The target was elongation factor 1-beta.

Target sequence: MGNVAVTFKIMPESPDTNLDQIRNDISKKIEIKDYAIEPLAFGLKALRILVVVPDKSIENIENDIKAVNGISEVEVESSTLI

Starting nanobody, numbered sequentially along the chain: QVQLQESGGGLVQAGDSLRLSCAASGRTIGDLRFGWFRQAPGKEREFVAASNTVTIYRDSVKGRFTISRNNAKNTVYLQMNSLKPEDTAVYYCVAGDKNDLLSAADPDKWDYWGQGTQVTVSS

Co-folded model of the target and the binder:
Amino acid sequence: MGNVAVTFKIMPESPDTNLDQIRNDISKKIEIKDYAIEPLAFGLKALRILVVVPDKSIENIENDIKAVNGISEVEVESSTLI
Amino acid sequence: QVQLQESGGGLVQAGDSLRLSCAASGRTIGDLRFGWFRQAPGKEREFVAASNTVTIYRDSVKGRFTISRNNAKNTVYLQMNSLKPEDTAVYYCVAGDKNDLLSAADPDKWDYWGQGTQVTVSS
Repeated sequence: MGNVAVTFKIMPESPDTNLDQIRNDISKKIEIKDYAIEPLAFGLKALRILVVVPDKSIENIENDIKAVNGISEVEVESSTLI
Repeated sequence: QVQLQESGGGLVQAGDSLRLSCAASGRTIGDLRFGWFRQAPGKEREFVAASNTVTIYRDSVKGRFTISRNNAKNTVYLQMNSLKPEDTAVYYCVAGDKNDLLSAADPDKWDYWGQGTQVTVSS
């Protein structure tokens, strides 16, 4: 039974979207082990989060994240069996 | 530049405990993330533990191994309890300039590596 360390890269709908609120809303669904805000361009920022979850549940977790208001796109940036 | 030197490895029996030390020089470790990887013969380097303000462990060592630091001594530790033959490997201390644990399980995402210390666990 293996867990994976997954880094999600989360794109907000606009530069005005509150990434701290998005992070808080995600944290209601899953424990965020660590995070960073990545500046992109023209005021746009991405939220990157680390979670540790069972390998089987990655798709379900990704869908739960996508359901949070204010998110335009969710990408699995890395996934490593730990 | 940060230089890392591991010590404390050796030959032990299954069930024993062992404490690895990693002395850092060049910079204080207080601003760095740090971790441990290991490599058994013929295998890829594998993640063991990483820490900053939070800590993550490889599942197979969780509950048995504890990563810690002593900032005054500029030293990182790995306490290894209930050792098993499958823990046999060269253990590497690692450190990174970025303070978050994003992608910390990827060996290519670490800036500084020690030379390694051998841990051998016999049946």

All structures and binding changes described here are a computational model's predictions, not experimental observations.

The first step was Y57->A in the nanobody's CDR2, where the tyrosine only grazed the target's I82. Predicted binding was essentially unchanged. The alanine also grazed I82, and the neighboring binder residue I56 now rested against the target's L50. The aromatic ring apparently contributed little. With no clear gain, the starting sequence remained the working design.

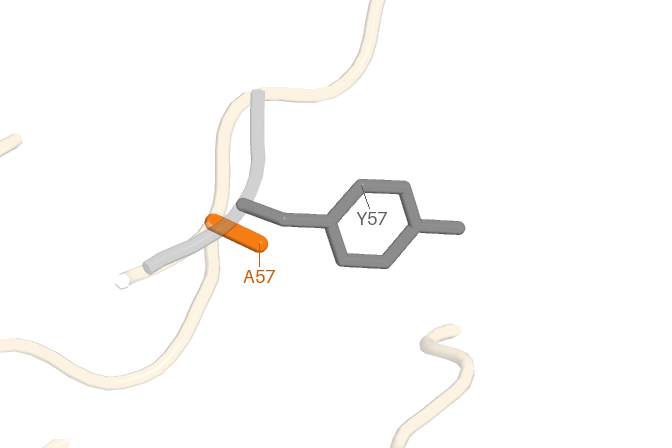
Y57->A, with no target residue near enough to draw; close-ups show the old side chain in gray, the new one in orange and target residues in blue. Each close-up shows one of several predicted models, with close polar atoms joined by dashes; only those that persist from model to model count as bonds in the text.

Next came A105->N in CDR3, replacing an alanine that lay against the target's T80. This was predicted to weaken binding sharply, and it was discarded. The variant could not be placed on the target with confidence. The nearby target surface includes the nonpolar A5 and I82, which may offer a polar amide little in return for shedding its water.

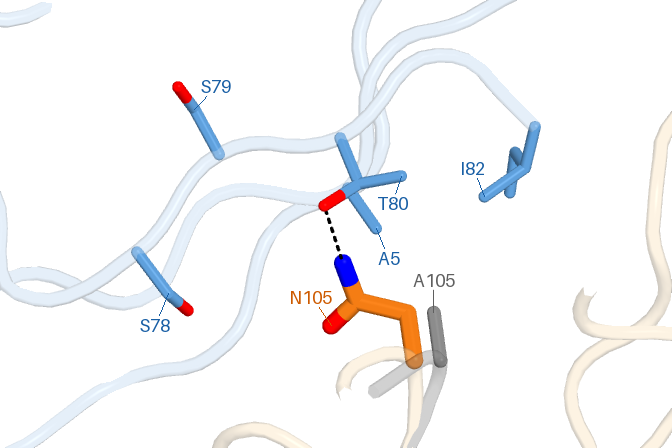
A105->N with the target's A5, S78, S79, T80 and I82.

L102->R changed a CDR3 leucine that nestled against T7, Y35, A36, R48, I49 and L50 on the target's strands. The complex was predicted to be severely destabilized, so leucine stayed. No reliable binding geometry emerged. Arginine would bring a long, charged side chain into a closely packed site beside the target's own positive R48, a likely mismatch in both shape and charge.

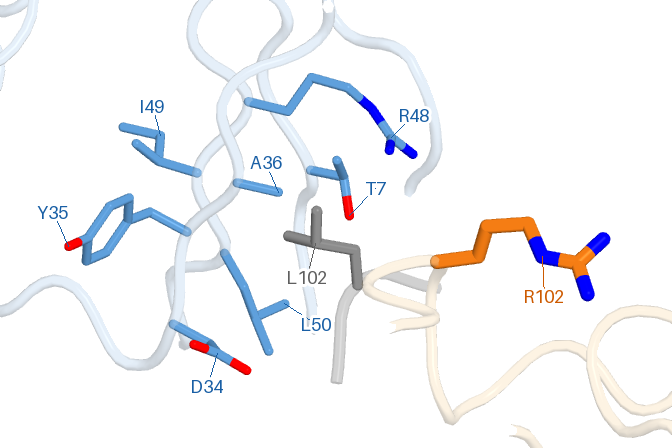
L102->R, overlaid on the earlier design's pose, with the target's T7, D34, Y35, A36, R48, I49 and L50.

In CDR2, D59->L replaced an aspartate that hydrogen-bonded to the side chain and backbone of the target's N3, touched I82 and shared a backbone hydrogen bond with it. The substitution was predicted to weaken binding and was dropped. The resulting pose was uncertain. Leucine's side chain cannot form hydrogen bonds, which probably suited this polar spot by the target's chain ends poorly.

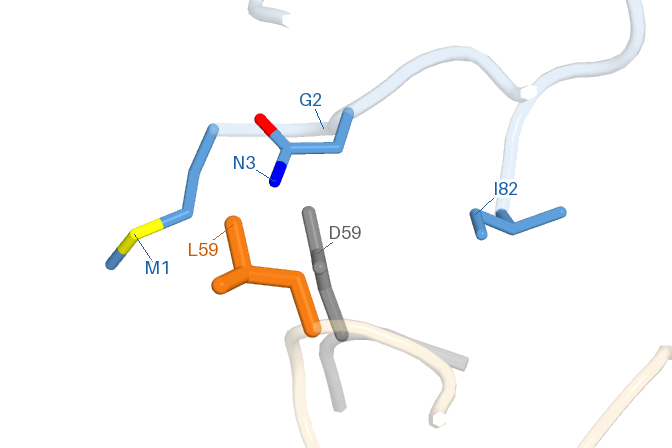
D59->L with the target's M1, G2, N3 and I82.

D59->T took the same aspartate, with its links to the target's N3 and I82, to a small hydroxyl-bearing residue. Predicted binding stayed about level. Threonine lost the N3 contacts but kept the backbone pairing with I82 and added a hydrogen bond to that residue's backbone. Together with the leucine result, this suggested that hydrogen bonding mattered more here than negative charge. The working design kept D59.

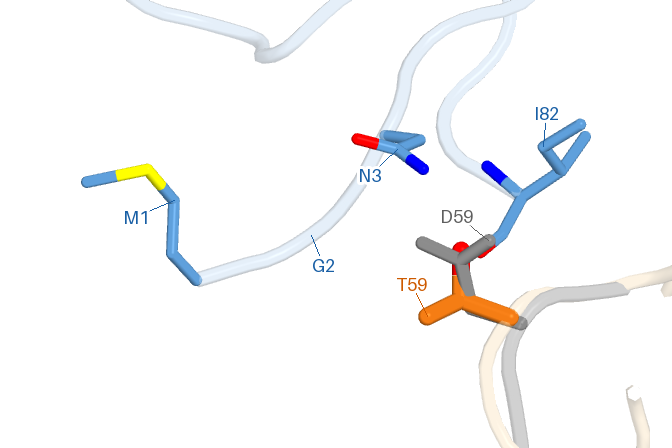
D59->T with the target's M1, G2, N3 and I82.

The following step, L101->I, altered a CDR3 residue whose backbone hydrogen-bonded to the target's D34. A large loss of binding was predicted, and the substitution was rejected. The model found no dependable pose. Isoleucine is about as hydrophobic as leucine but branches closer to the backbone, so it may have disturbed the loop shape that presented this hydrogen bond.

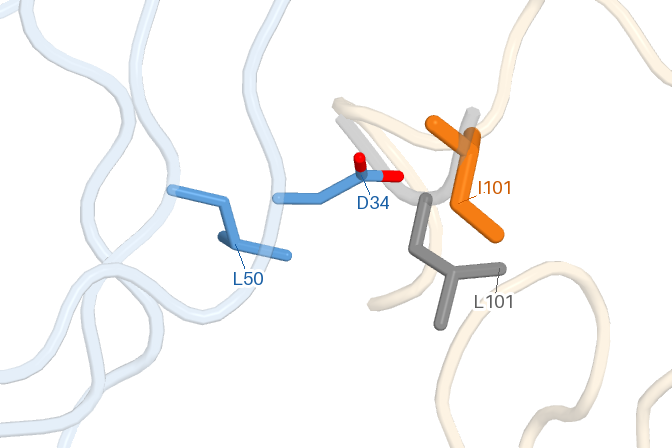
L101->I with the target's D34 and L50.

I56->A shortened a CDR2 side chain that only brushed the target's L50 and V52. It was predicted to destabilize the complex greatly and was not kept. The variant had no well-defined position on the target. Such light contacts do not explain so large an effect; the isoleucine may also have supported the nanobody's own loops.

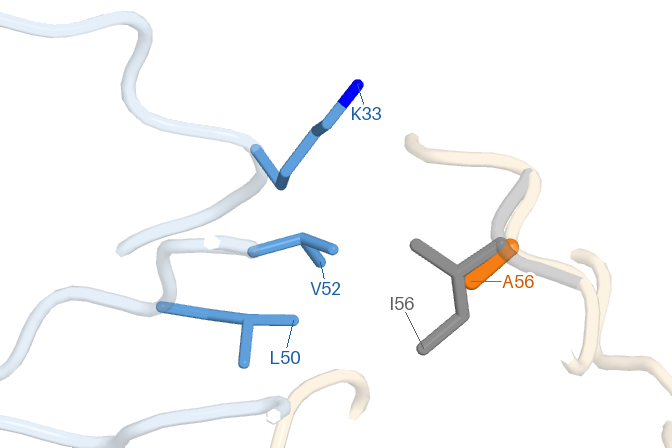
I56->A, overlaid on the earlier design's pose, with the target's K33, L50 and V52.

A105->Y returned to the CDR3 alanine beside the target's T80. This substitution was predicted to strengthen binding, and it entered the working design. In place of the T80 contact, tyrosine lay across the target's A5, L50, V52 and I82. A broad ring can cover such a hydrophobic patch, which alanine was too short to reach and asparagine probably too polar to suit.

The rest of the interface shifted too. The binder's L101 and L102 now pressed against the target's D34, and its D100 came close to that like charge. The binder's F47 left the target's I82, while N52 lost a hydrogen bond to the target's D34 and D59 stopped packing against the target's N3.

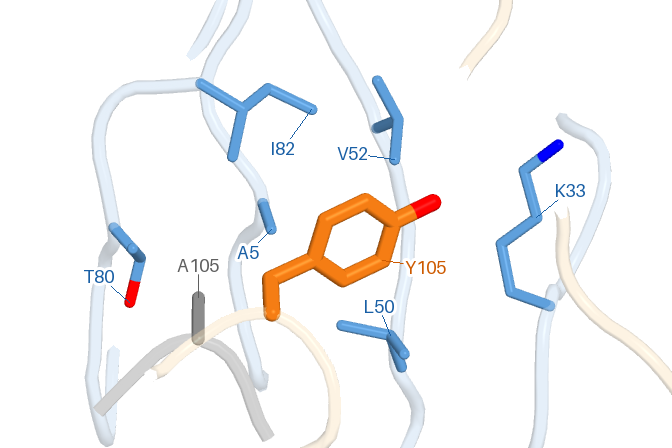
A105->Y with the target's A5, K33, L50, V52, T80 and I82.

With Y105 in place, N52->E changed a CDR2 asparagine that no longer had a consistent target contact. Binding was predicted to weaken markedly, and the asparagine was retained. No trustworthy pose was obtained. The target's D34 was nearby and already faced the binder's D100, so another carboxylate plausibly added repulsion.

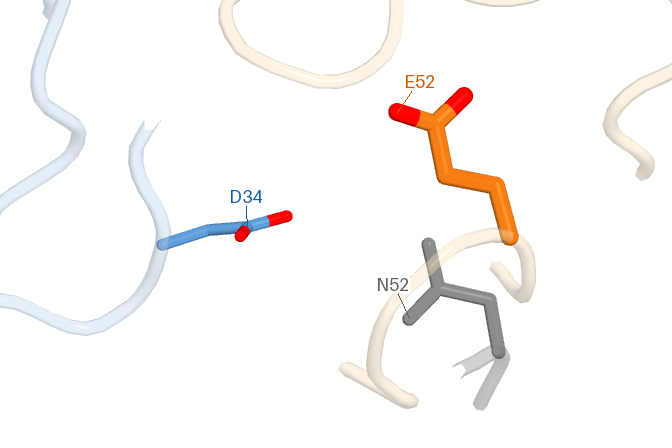
N52->E with the target's D34.

The next substitution was I56->L, at a CDR2 isoleucine that by now leaned on the target's K33. The prediction was for a much less stable complex, so it was set aside. The binding mode was unresolved. Leucine preserves size and hydrophobicity, which suggested that isoleucine's particular branching mattered, whether against the lysine's hydrocarbon stem or within the nanobody.

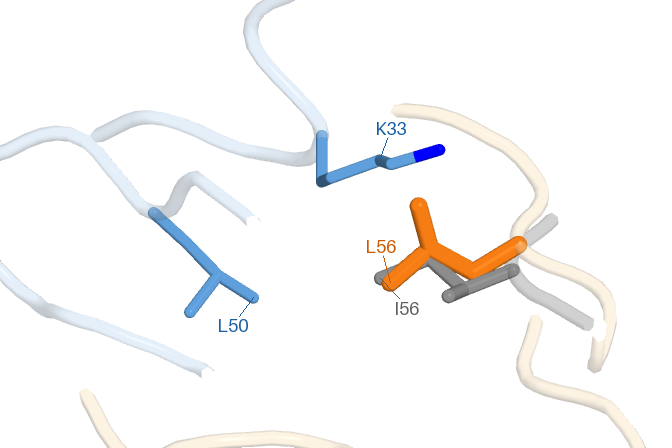
I56->L with the target's K33 and L50.

I56->N put a polar amide in place of the same isoleucine against the target's K33. This too was predicted to weaken binding greatly, and I56 stayed. Again the model could not settle on a pose. Smaller, reshaped and polar replacements had all fared badly, pointing to a need for both nonpolar bulk and a specific shape.

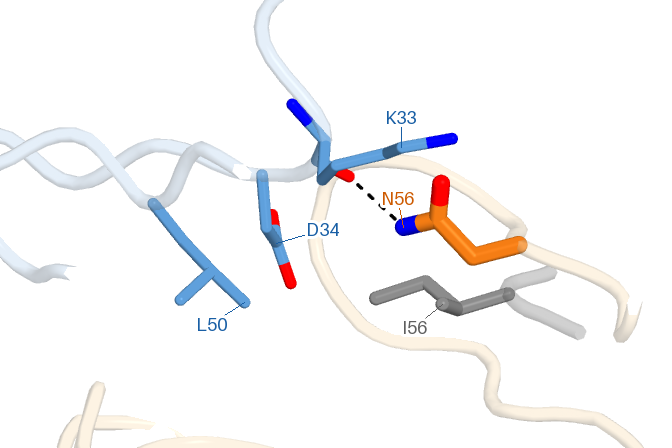
I56->N with the target's K33, D34 and L50.

L101->I was then tried in the Y105 background, where the leucine touched the target's D34 as well as hydrogen-bonding to it through the backbone. Strong destabilization was predicted, and the working design was left alone. The pose was once more unreliable. The same result in both backgrounds supported the idea that this part of CDR3 tolerated branching near the backbone poorly.

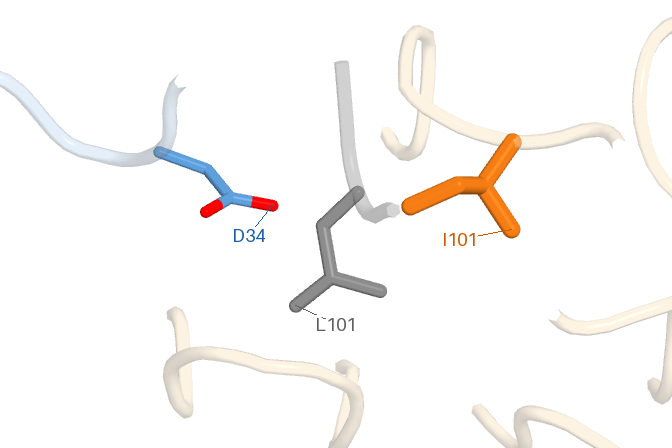
L101->I, overlaid on the earlier design's pose, with the target's D34.

L102->M replaced the CDR3 leucine that now packed against the target's D34, Y35, R48, I49 and L50 and made a backbone hydrogen bond to its T7. It was predicted to weaken binding and was not carried forward. Methionine reached the same packing partners, but the bond to T7 disappeared. Its flexible, unbranched chain may have filled the site without holding the loop as precisely.

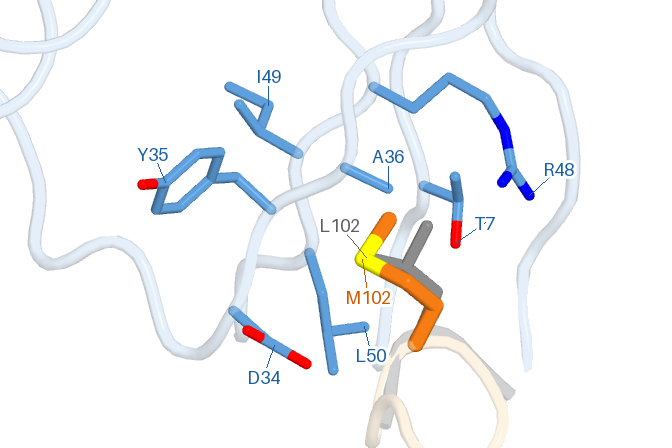
L102->M with the target's T7, D34, Y35, A36, R48, I49 and L50.

L102->Y placed an aromatic ring at that position, where leucine was bonded to the target's T7 and surrounded by its strand residues. A steep fall in predicted binding ruled it out. The variant lacked a credible pose, probably because the ring was too large and rigid for the space. With methionine less damaging than tyrosine or arginine, the site appeared to prefer a medium-sized aliphatic residue.

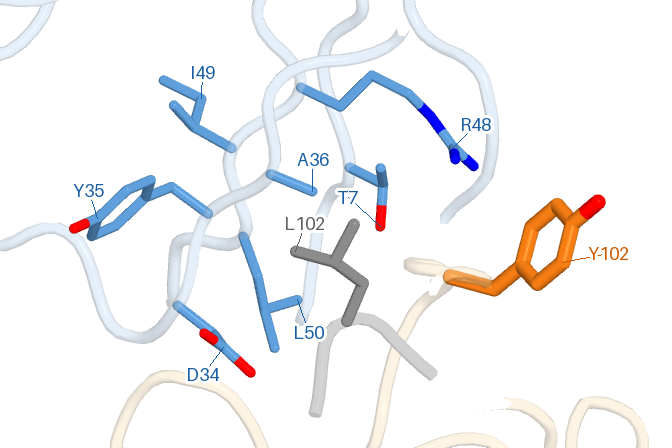
L102->Y with the target's T7, D34, Y35, A36, R48, I49 and L50.

D100->M removed the CDR3 aspartate that sat close to the target's similarly charged D34. The complex was predicted to become far less stable, and D100 was kept. No convincing pose remained. Relieving a repulsion would be expected to help, so the contacts do not explain this result. The aspartate may have been shaping the loop that carried L101 and L102.

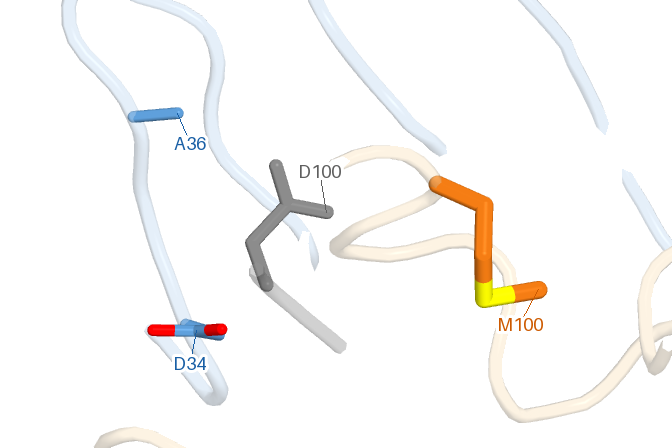
D100->M, overlaid on the earlier design's pose, with the target's D34 and A36.

In CDR2, V54->R exchanged a valine that rested on the target's D34. The model predicted stronger binding, and R54 joined Y105 in the working design. Arginine formed a salt bridge with D34 and both hydrogen-bonded to and lay against the target's Y35. The gain probably came from giving the carboxylate a positive partner, on a side chain long enough to reach the next residue as well.

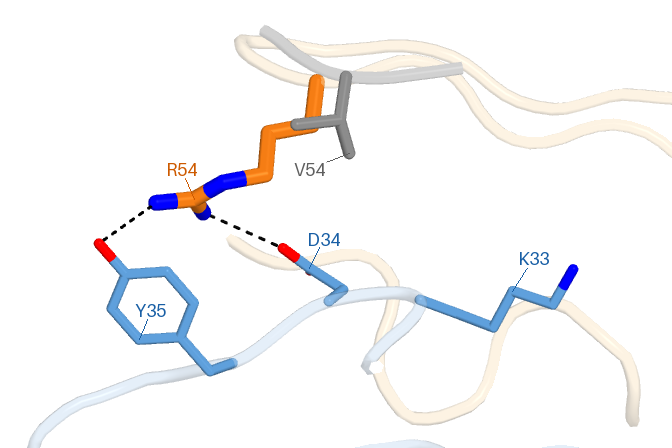
V54->R with the target's K33, D34 and Y35.

N52->R followed, at the CDR2 asparagine that still had no lasting contact with the target. It was predicted to stabilize the complex further and was adopted. The arginine made no persistent target contact either, so direct interactions do not account for the gain. A longer-range attraction toward the target's acidic D34 is plausible, and would fit the opposite result with glutamate.

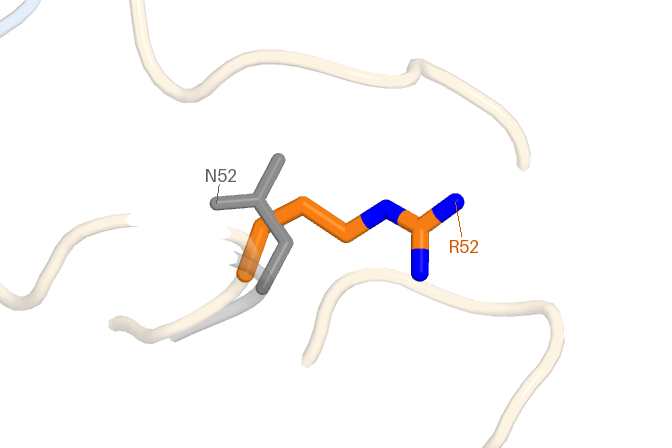
N52->R, with no target residue near enough to draw.

D100->Q substituted a neutral amide for the CDR3 aspartate, which remained near the target's D34 and also touched its A36. Binding was predicted to weaken substantially, and the substitution was declined. Glutamine only skimmed the target's R48. The binder's R52 gained a salt bridge to the target's D34, but R54 lost its own, and the backbone hydrogen bonds from L101 to the target's D34 and from L102 to its T7 both vanished. As with methionine, the result suggested that aspartate organized CDR3, a role outweighing any repulsion.

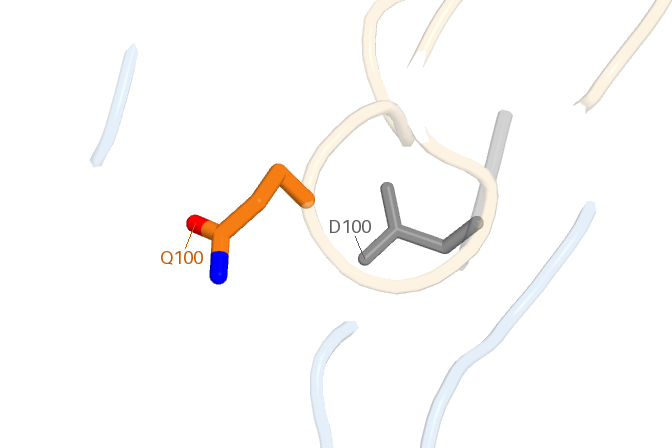
D100->Q, with the earlier binder overlaid on the new pose and no target residue near enough to draw.

The best design overall carried N52->R+V54->R+A105->Y. It was predicted to bind much more strongly than the starting nanobody, with a confidently modelled interface.

Final sequence: QVQLQESGGGLVQAGDSLRLSCAASGRTIGDLRFGWFRQAPGKEREFVAASRTRTIYRDSVKGRFTISRNNAKNTVYLQMNSLKPEDTAVYYCVAGDKNDLLSAYDPDKWDYWGQGTQVTVSS

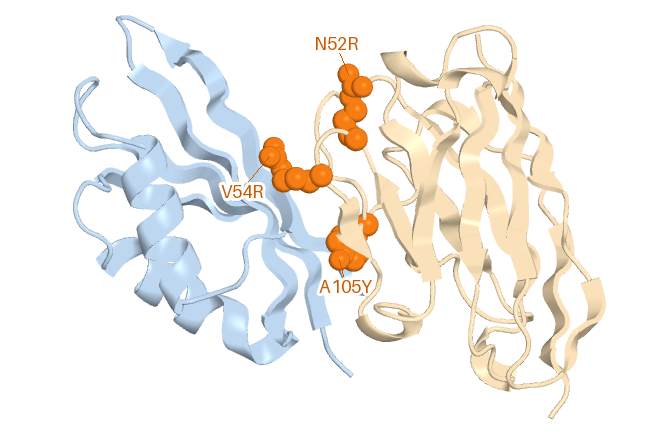
The whole final complex, with the target in pale blue, the binder in pale orange and the side chains that differ from the start as orange spheres.

For this target, the predictions favor a binder that covers the hydrophobic face of the strands and brings positive charge toward D34. In CDR3, that means leucine at 102, fitted against the target's D34, Y35, R48, I49 and L50, and a large aromatic residue such as tyrosine at 105, over the target's A5, L50, V52 and I82. L101 and L102 supply backbone hydrogen bonds to the target's D34 and T7, and D100 appears to keep them in position.

In CDR2, the predictions favor arginine at 54 to engage the target's D34 and Y35, arginine at 52 for a seemingly indirect benefit, and isoleucine at 56 against the target's K33. Position 59 suits a side chain that can hydrogen-bond. In the final model D59 formed a salt bridge with the target's K33, and the framework's K62 formed one with the target's E31 despite lying near K33. The ring at binder position 57 appeared dispensable.

The predictions argue against negative charge at binder position 52, leucine at 59, a small amide at 105, and charged or bulky residues at 102. They also warn against seemingly conservative swaps at 56, 101 and 102, and against removing D100 merely because it sits near a like charge.